User: What chemical problem does a nanobody face on this heavy-metal-associated domain-containing protein from an Armatimonadota bacterium?

The target sequence is MKELTLKSEDIHCDSCASSVSKAISQVEGVSSVRVDVPSKTVHIEYDSPADEAHIVGAMDDAGFDVAPRS

The starting nanobody is QVQLQESGGGLVAAGGSLRLSCAASGNDFIIRAMGWYRQAPGKERELVASIRGNGSTRYADSVKGRFTISRDNAKNTVYLAMASLKPEDTAVYYCAAEIFKLLGKGGYLRFEGDYWGQGTQVTVSS

Modelled complex:
């Protein structure tokens, strides 16, 4: 089980959180998505066949830009 | 809490057609994939067809070209159009869905595993 934390300034409210979590959940291999609106972060648990690129791509396709690191 | 309800089974002559439906109902869930499995007497349950949220499909070799899976996202419903039916297609057909449960408001999803319907009988007579 792998874990990933991503940030997006586009996460402003519960509606945004619903949209991004739904998008990520559609990636085969994802088993958990948790969005924290105050910090604008997403926590993902996943295994193969999912990878970081698939998850970032799903987030981008849903209209949420992934923030650079830091 | 999530329930899958199949319909559309029955008796049909060889060469005939049937359309199965499966509707998912309940609160606070989303579906990643839906599909159909079948089990004939004395045999193991086997995948027939599946469709993912992105629209991609998978079919068992024994039904390719004869069966078509489709879905209606607005109704959380999946359909199996079965054509050119053969006696060997006789089985109980089960709907299955990969379910995420919503754990609170909006942004908390956990995979709950596969949910199954009760099954609908399809009988193809010679």
């Amino acid at each position: 089980m792998k874990e990933l934390t991503l940030k997006s300034e586009d996460i402003h409210c519960d509606s945004c959180a619903s949209s991004v979590s739904k998008a990520i959940s559609q990636v085969e291999g994802v088993s958990s998505v948790r969005v924290d609106v105050p910090s604008k972060t997403v926590h993902i648990e996943y295994d193969s066949p999912a990878d970081e690129a698939h998850i970032v791509g799903a987030m981008d396709d849903a209209g949420f830009d992934v923030a650079p690191r830091s | 809490q999530v329930q899958l309800q199949e319909s559309g089974g029955g008796l049909v002559a060889a060469g005939g057609s049937l359309r199965l439906s499966c509707a998912a109902s309940g609160n606070d869930f989303i579906i990643r994939a839906m599909g159909w499995y079948r089990q004939a007497p004395g045999k193991e349950r086997e995948l027939v067809a599946s469709i993912r949220g992105n629209g991609s499909t998978r079919y068992a070799d024994s039904v390719k070209g004869r069966f078509t899976i489709s879905r209606d996202n607005a109704k959380n419903t999946v359909y199996l159009a079965m054509a050119s039916l053969k006696p060997e297609d006789t089985a109980v057909y089960y709907c299955a869905a990969e379910i995420f449960k919503l754990l609170g408001k909006g942004g908390y999803l956990r995979f709950e595993g596969d949910y199954w319907g009760q099954g609908t009988q399809v009988t193809v007579s010679s």

Reply: The site, a helix and a strand joined by a loop, is rich in serines and charged residues. A binder must replace the water around these polar groups with suitable partners. All structures and binding effects here are computed, and none is a laboratory measurement.

Numbering runs sequentially along each chain. The nanobody's CDR1 meets the helix end and loop, while CDR3 lies along the target's strand, S31 to V35. Mutations always refer to the nanobody.

User: What does Y108E/F111Y do?

Reply: It is predicted to be beneficial and becomes the parent sequence. In CDR3, E108 lies against the target's R34 as tyrosine did, and Y111 keeps the side-chain contact and backbone hydrogen bond with target S31. Nanobody R32 gains contact with target E28, while G107 trades its bond to target V35 for one to S21. Glutamate may complement R34's charge, but neither mutation is isolated.

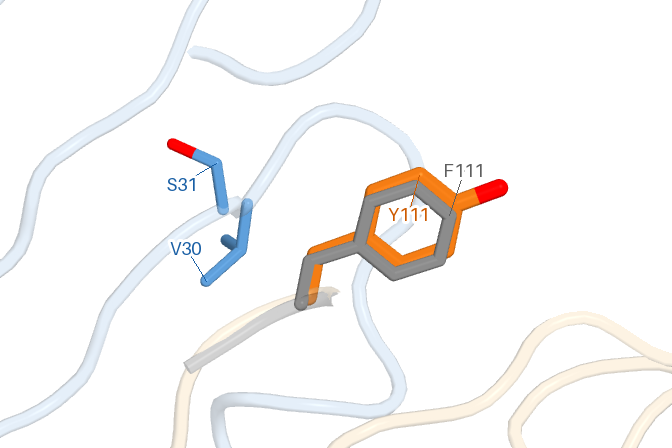
F111Y beside target V30 and S31, with the old side chain gray, the new one orange and target residues blue. Throughout, dashed lines are the polar contacts of just the one model drawn; a bond that most other predictions lack is treated as absent in the text.

User: And R58D/E108Y/R110K?

Reply: This variant outperforms in silico and is carried forward. Tyrosine returns against target R34, and G107 switches back to bonding with target V35. K110 gives up arginine's salt bridge to target E45 and only grazes the strand, while CDR2 position 58 has no lasting contact either way. Neither that bridge nor an acid at 108 appears essential.

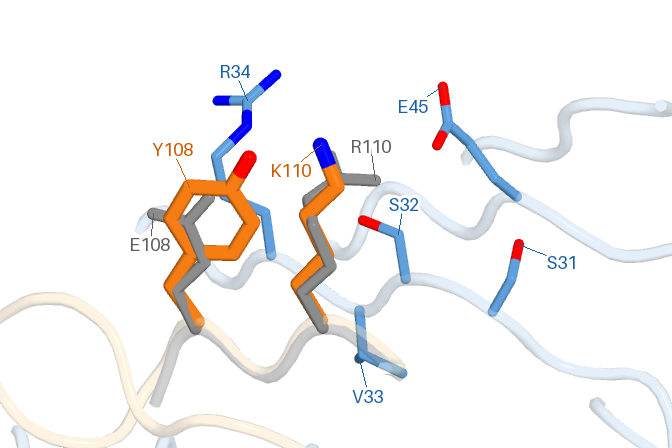
E108Y and R110K with target S31 to R34 and E45.

User: What about I30V/R32Q in CDR1?

Reply: It brings a large predicted loss, with no reliable placement on the target. In the parent, I30 rests against target K22, and R32 hydrogen-bonds to the backbone of target S25, V27 and V30 while contacting Q26 and E28. Glutamine is shorter and uncharged, so it probably cannot span those carbonyls.

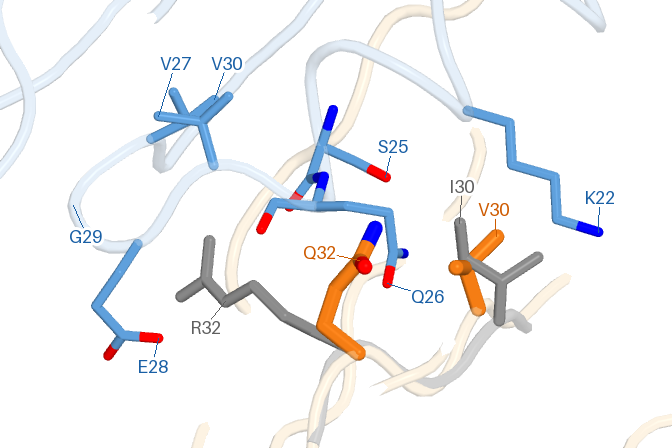
R32Q and I30V laid onto the parent's pose, near target K22 and S25 to V30.

User: How does R32I/G107H/L109Y fare?

Reply: It underperforms badly in silico and has no dependable pose. Isoleucine cannot donate R32's side-chain hydrogen bonds. G107 and L109 normally pair with the backbone of target V35 and V33, and bulky rings might disturb that pairing.

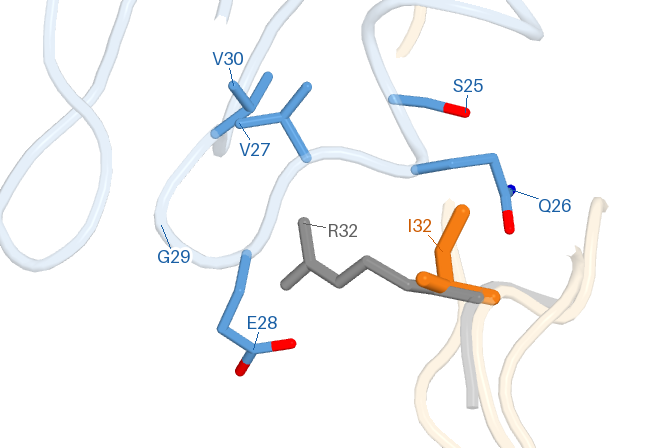
R32I laid onto the parent's pose, beside target S25 to V30.

User: And I30H/R32L/L109W?

Reply: The set is predicted to be strongly deleterious, leaving the binding mode unresolved. Leucine offers the target's loop no polar group, histidine replaces the isoleucine beside target K22, and tryptophan may be too large where L109 meets target S21.

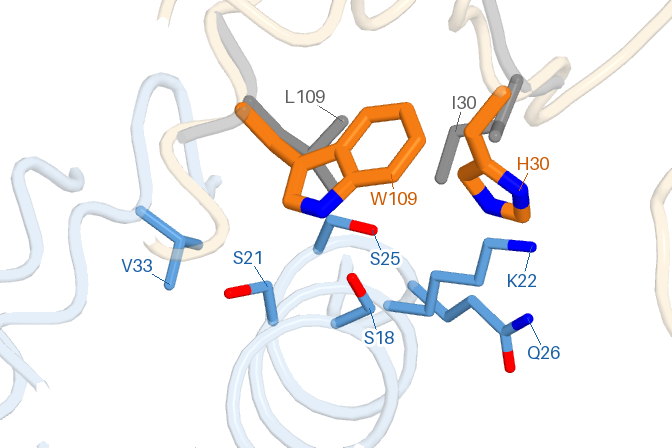
L109W and I30H near target S21, K22 and V33.

User: What happens with I30S/L102I/D114H?

Reply: It is a predicted gain and becomes the parent sequence. S30 gives up the contact with target K22, and CDR3 positions 102 and 114 have no persistent contact before or after. Elsewhere, nanobody K105 gains a salt bridge to target D14, while F100 loses contact with target V30. The benefit may be indirect, through the shape of CDR3.

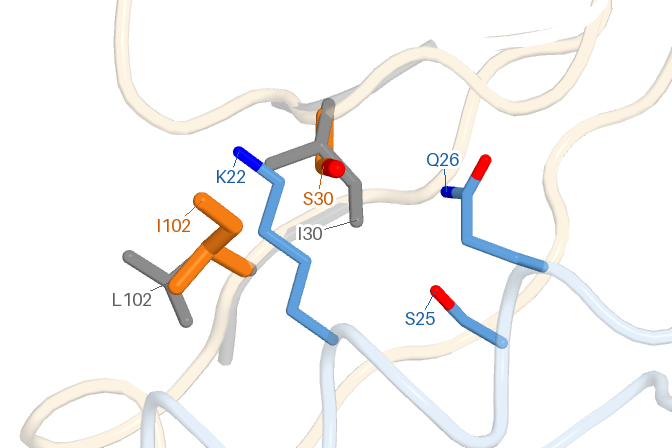
I30S and L102I, with target K22, S25 and Q26.

User: How about R32K/R52K/F100L?

Reply: The predicted loss is large, and no convincing pose emerges. Lysine keeps the charge at 32 but lacks arginine's broad, flat array of hydrogen-bond donors. Leucine removes the ring that F100 lays against target S25 and S31. R52, in CDR2, has no stable contact in this parent, making it a less likely cause.

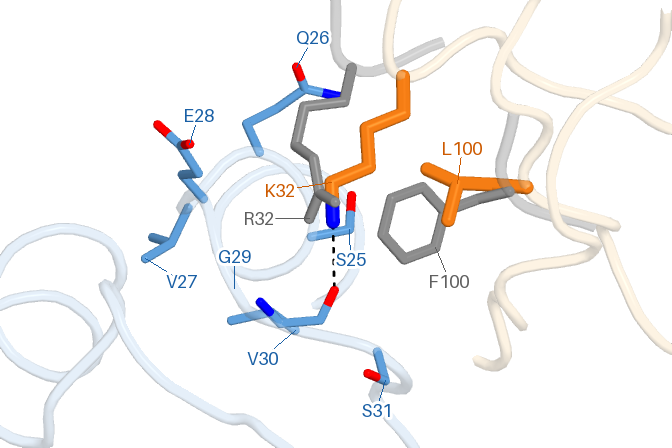
R32K and F100L beside target S25 to S31.

User: And R32F/R52M/K110E?

Reply: This underperforms severely in silico, without a trustworthy pose. Phenylalanine is flat like arginine's tip but cannot donate hydrogen bonds to the target's loop. Positions 52 and 110 have little direct contact to lose, which suggests R32F, though the charge reversal at 110 could contribute.

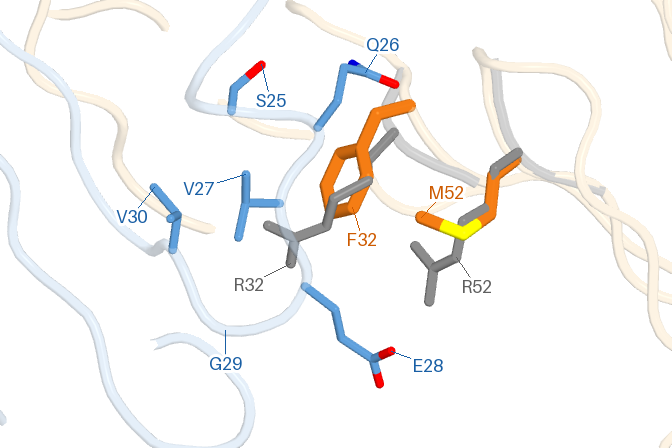
R32F and R52M laid onto the parent's pose, with target S25 to V30.

User: What does S30R/F100L/Y108I give?

Reply: It gives a large predicted loss and an uncertain placement, even with R32 intact. The rings facing target S25, S31 and R34 become smaller aliphatic groups that may cover them less well. Arginine at the previously disengaged position 30 could also repel target K22.

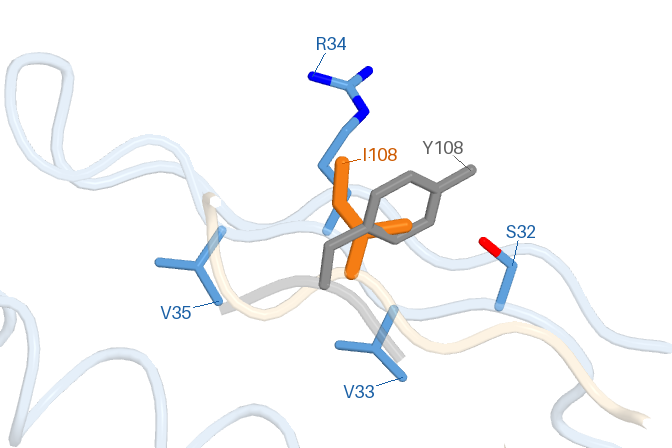
Y108I laid onto the parent's pose, beside target S32 to V35.

User: What about G106I/G107S/K110L?

Reply: It is predicted to be highly deleterious. I106 loses glycine's backbone hydrogen bond to target S21, and neighboring K105 loses its hold on target D14 and S18. S107 keeps the V35 pairing and touches target A17, while L110 only skims the strand. Nanobody G53 gains a bond to target Q26. Glycine may allow a backbone turn that branched isoleucine resists.

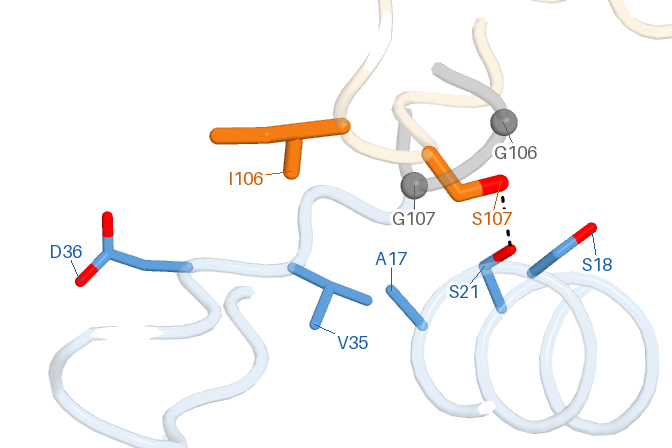
G107S and G106I near target A17, S18, S21 and V35.

User: And S30I/R52N/K105S?

Reply: This is predicted to be neutral, so the parent stays. I30 restores contact with target K22, and N52, like arginine, makes no lasting contact. S105 loses the salt bridge to target D14 and the backbone bond to S18. Either these changes offset each other or each matters little.

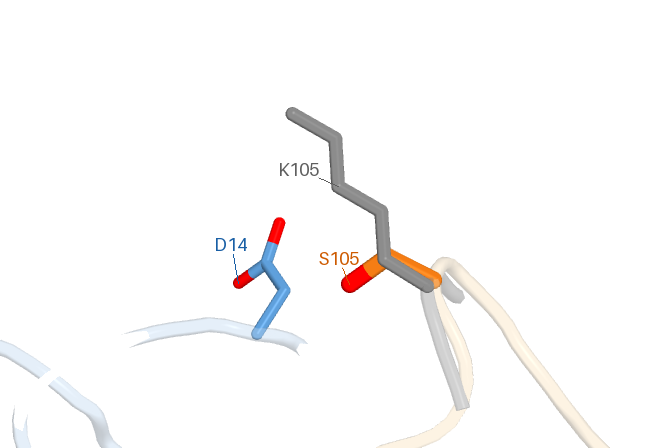
K105S beside target D14.

User: How does R52M/K105S/G106Q compare?

Reply: It underperforms in silico. S105 disengages from the target, and Q106 loses the S21 bond, only brushing target A17. M52 grazes target Q26, to which G53 gains a bond. Since K105S also occurs in the neutral variant, suspicion falls on G106Q, although the accompanying mutations differ.

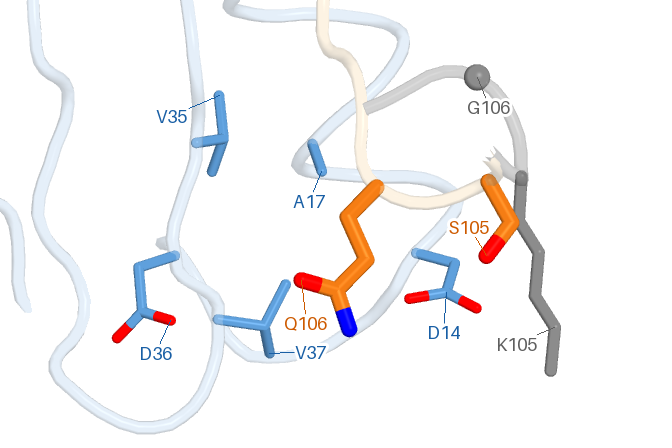
G106Q and K105S near target D14, A17 and V35, with the parent laid onto the new pose.

User: What about R52G/F100P?

Reply: The pair is a major predicted loss, with no well-defined complex. Proline removes the aromatic surface against target S25 and S31 and constrains the CDR3 backbone. Glycine at 52 sacrifices no stable contact but might loosen CDR2.

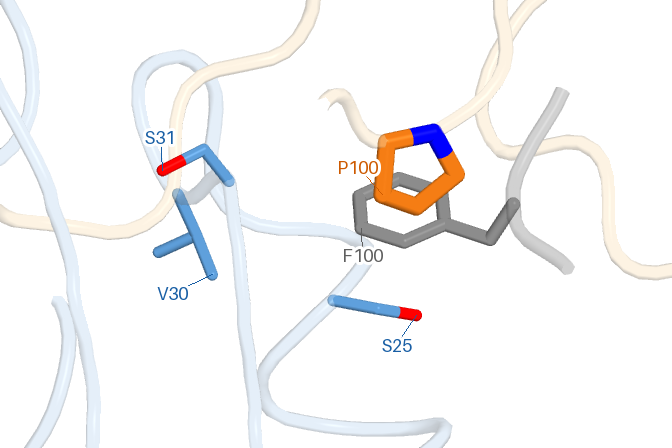
F100P laid onto the parent's pose, beside target S25, V30 and S31.

User: And R32H/Y111F?

Reply: It is predicted to be strongly deleterious, and its placement is unreliable. Phenylalanine at 111 already pairs with target S31 in the starting design, so R32H is the likelier cause. Histidine is short and mostly uncharged, a poor substitute among the loop's carbonyls.

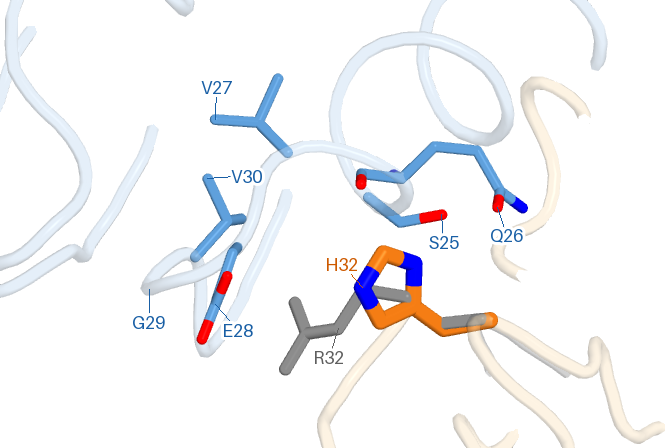
R32H beside target S25 to V30.

User: How does G106S/Y108Q/Y111D do?

Reply: It underperforms by a wide margin in silico, with no credible pose. The rings against target R34 and S31 are removed, along with the glycine that bonds to S21. Lost surface and reduced flexibility are both plausible causes.

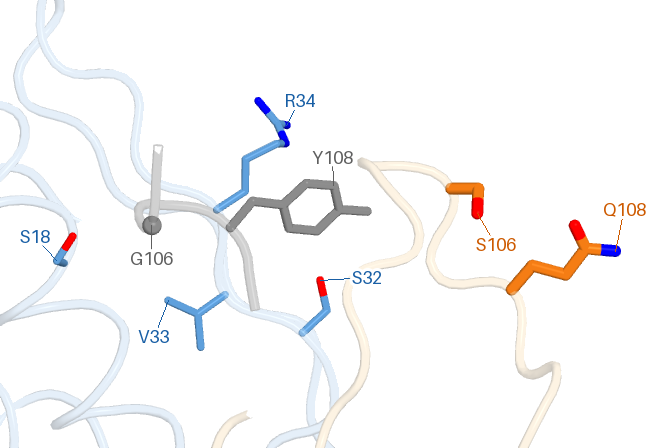
Y108Q and G106S laid onto the parent's pose, near target S18 and S32 to R34.

User: What about R32Q/K110R?

Reply: The result is a large predicted loss, and the pose is undetermined. K110 only grazes target S31, and arginine there is compatible with the earlier modelled complexes. That points to R32Q and the removal of arginine's bonds to the target's loop.

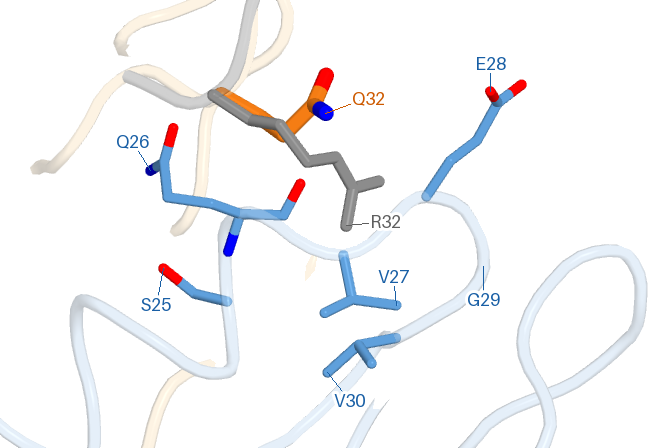
R32Q laid onto the parent's pose, beside target S25 to V30.

User: And K105R/Y108R/Y111F?

Reply: It is predicted to be highly deleterious, though the contacts do not explain why. R105 keeps its interactions with target D14 and S18, R108 still meets R34, F111 still pairs with S31, and G53 gains a bond to Q26. Repulsion between nanobody R108 and target R34 is one possibility.

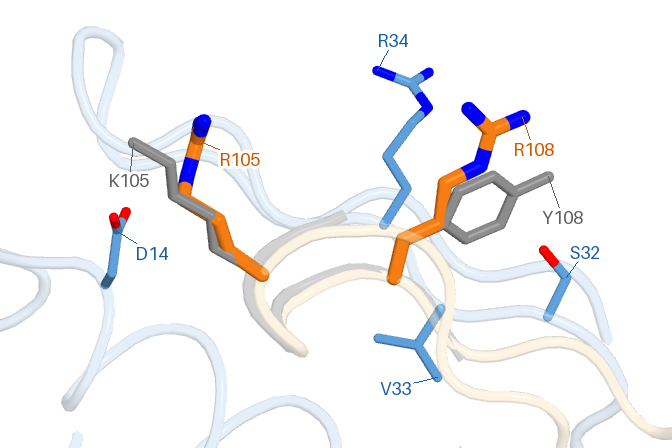
K105R and Y108R with target D14 and S32 to R34.

User: What does L109E/Y111R do?

Reply: It underperforms sharply in silico. Both positions keep their strand pairing and side-chain contacts, E109 adds a hydrogen bond to target S21, and G53 adds one to Q26. However, K105 and G106 lose their backbone bonds to target S18 and S21. The new bonds may not repay that loss or the cost of partly burying charges.

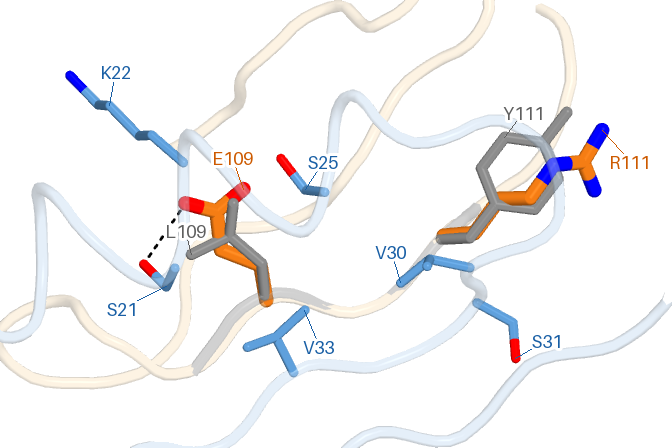
L109E and Y111R near target S21, S25, S31 and V33.

User: And I31D/G106T/L109I?

Reply: It carries a large predicted loss and yields no reliable pose. In the parent, these positions use their backbones to bond with target Q26, S21 and V33. Threonine and isoleucine branch close to the backbone and may distort CDR3, while aspartate puts a charge in place of a hydrophobic CDR1 residue.

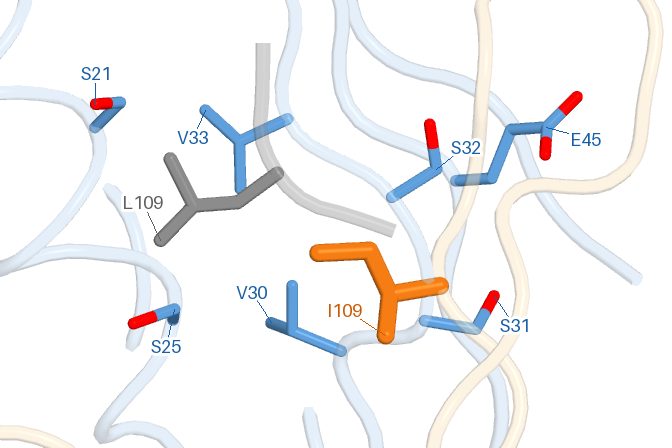
L109I laid onto the parent's pose, near target S21, S25 and V33.

User: Which design ranks best overall?

Reply: It is the parent sequence carrying I30S/R58D/L102I/R110K/F111Y/D114H, which far outperforms the start in silico and has a confidently modelled interface.

Its sequence is QVQLQESGGGLVAAGGSLRLSCAASGNDFSIRAMGWYRQAPGKERELVASIRGNGSTDYADSVKGRFTISRDNAKNTVYLAMASLKPEDTAVYYCAAEIFKILGKGGYLKYEGHYWGQGTQVTVSS

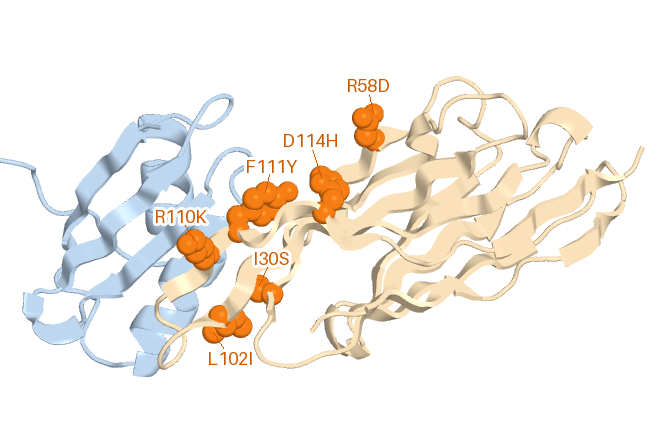
The final complex, with the target pale blue, the nanobody pale orange and side chains that differ from the start as orange spheres.

User: What does this target want from a binder?

Reply: The predictions favor a binder that satisfies its exposed backbone. Arginine at nanobody position 32 bonds to target S25, V27 and V30, beside I31's backbone bond to Q26. In CDR3, positions 107, 109 and 111 pair with target V35, V33 and S31. The favored residues are glycine at 106 and 107, leucine at 109, aromatic rings at 100 and 111, and tyrosine at 108 against target R34, where glutamate also appears tolerated. K105 can reach target D14 but seems negotiable, as do positions 30 and 52.

The predictions argue against replacing R32, even with lysine, and against losing F100's ring, adding a side chain at 106, placing a positive charge opposite target R34, or putting charges at 109 and 111. Because every variant combines mutations, each of these preferences remains an inference.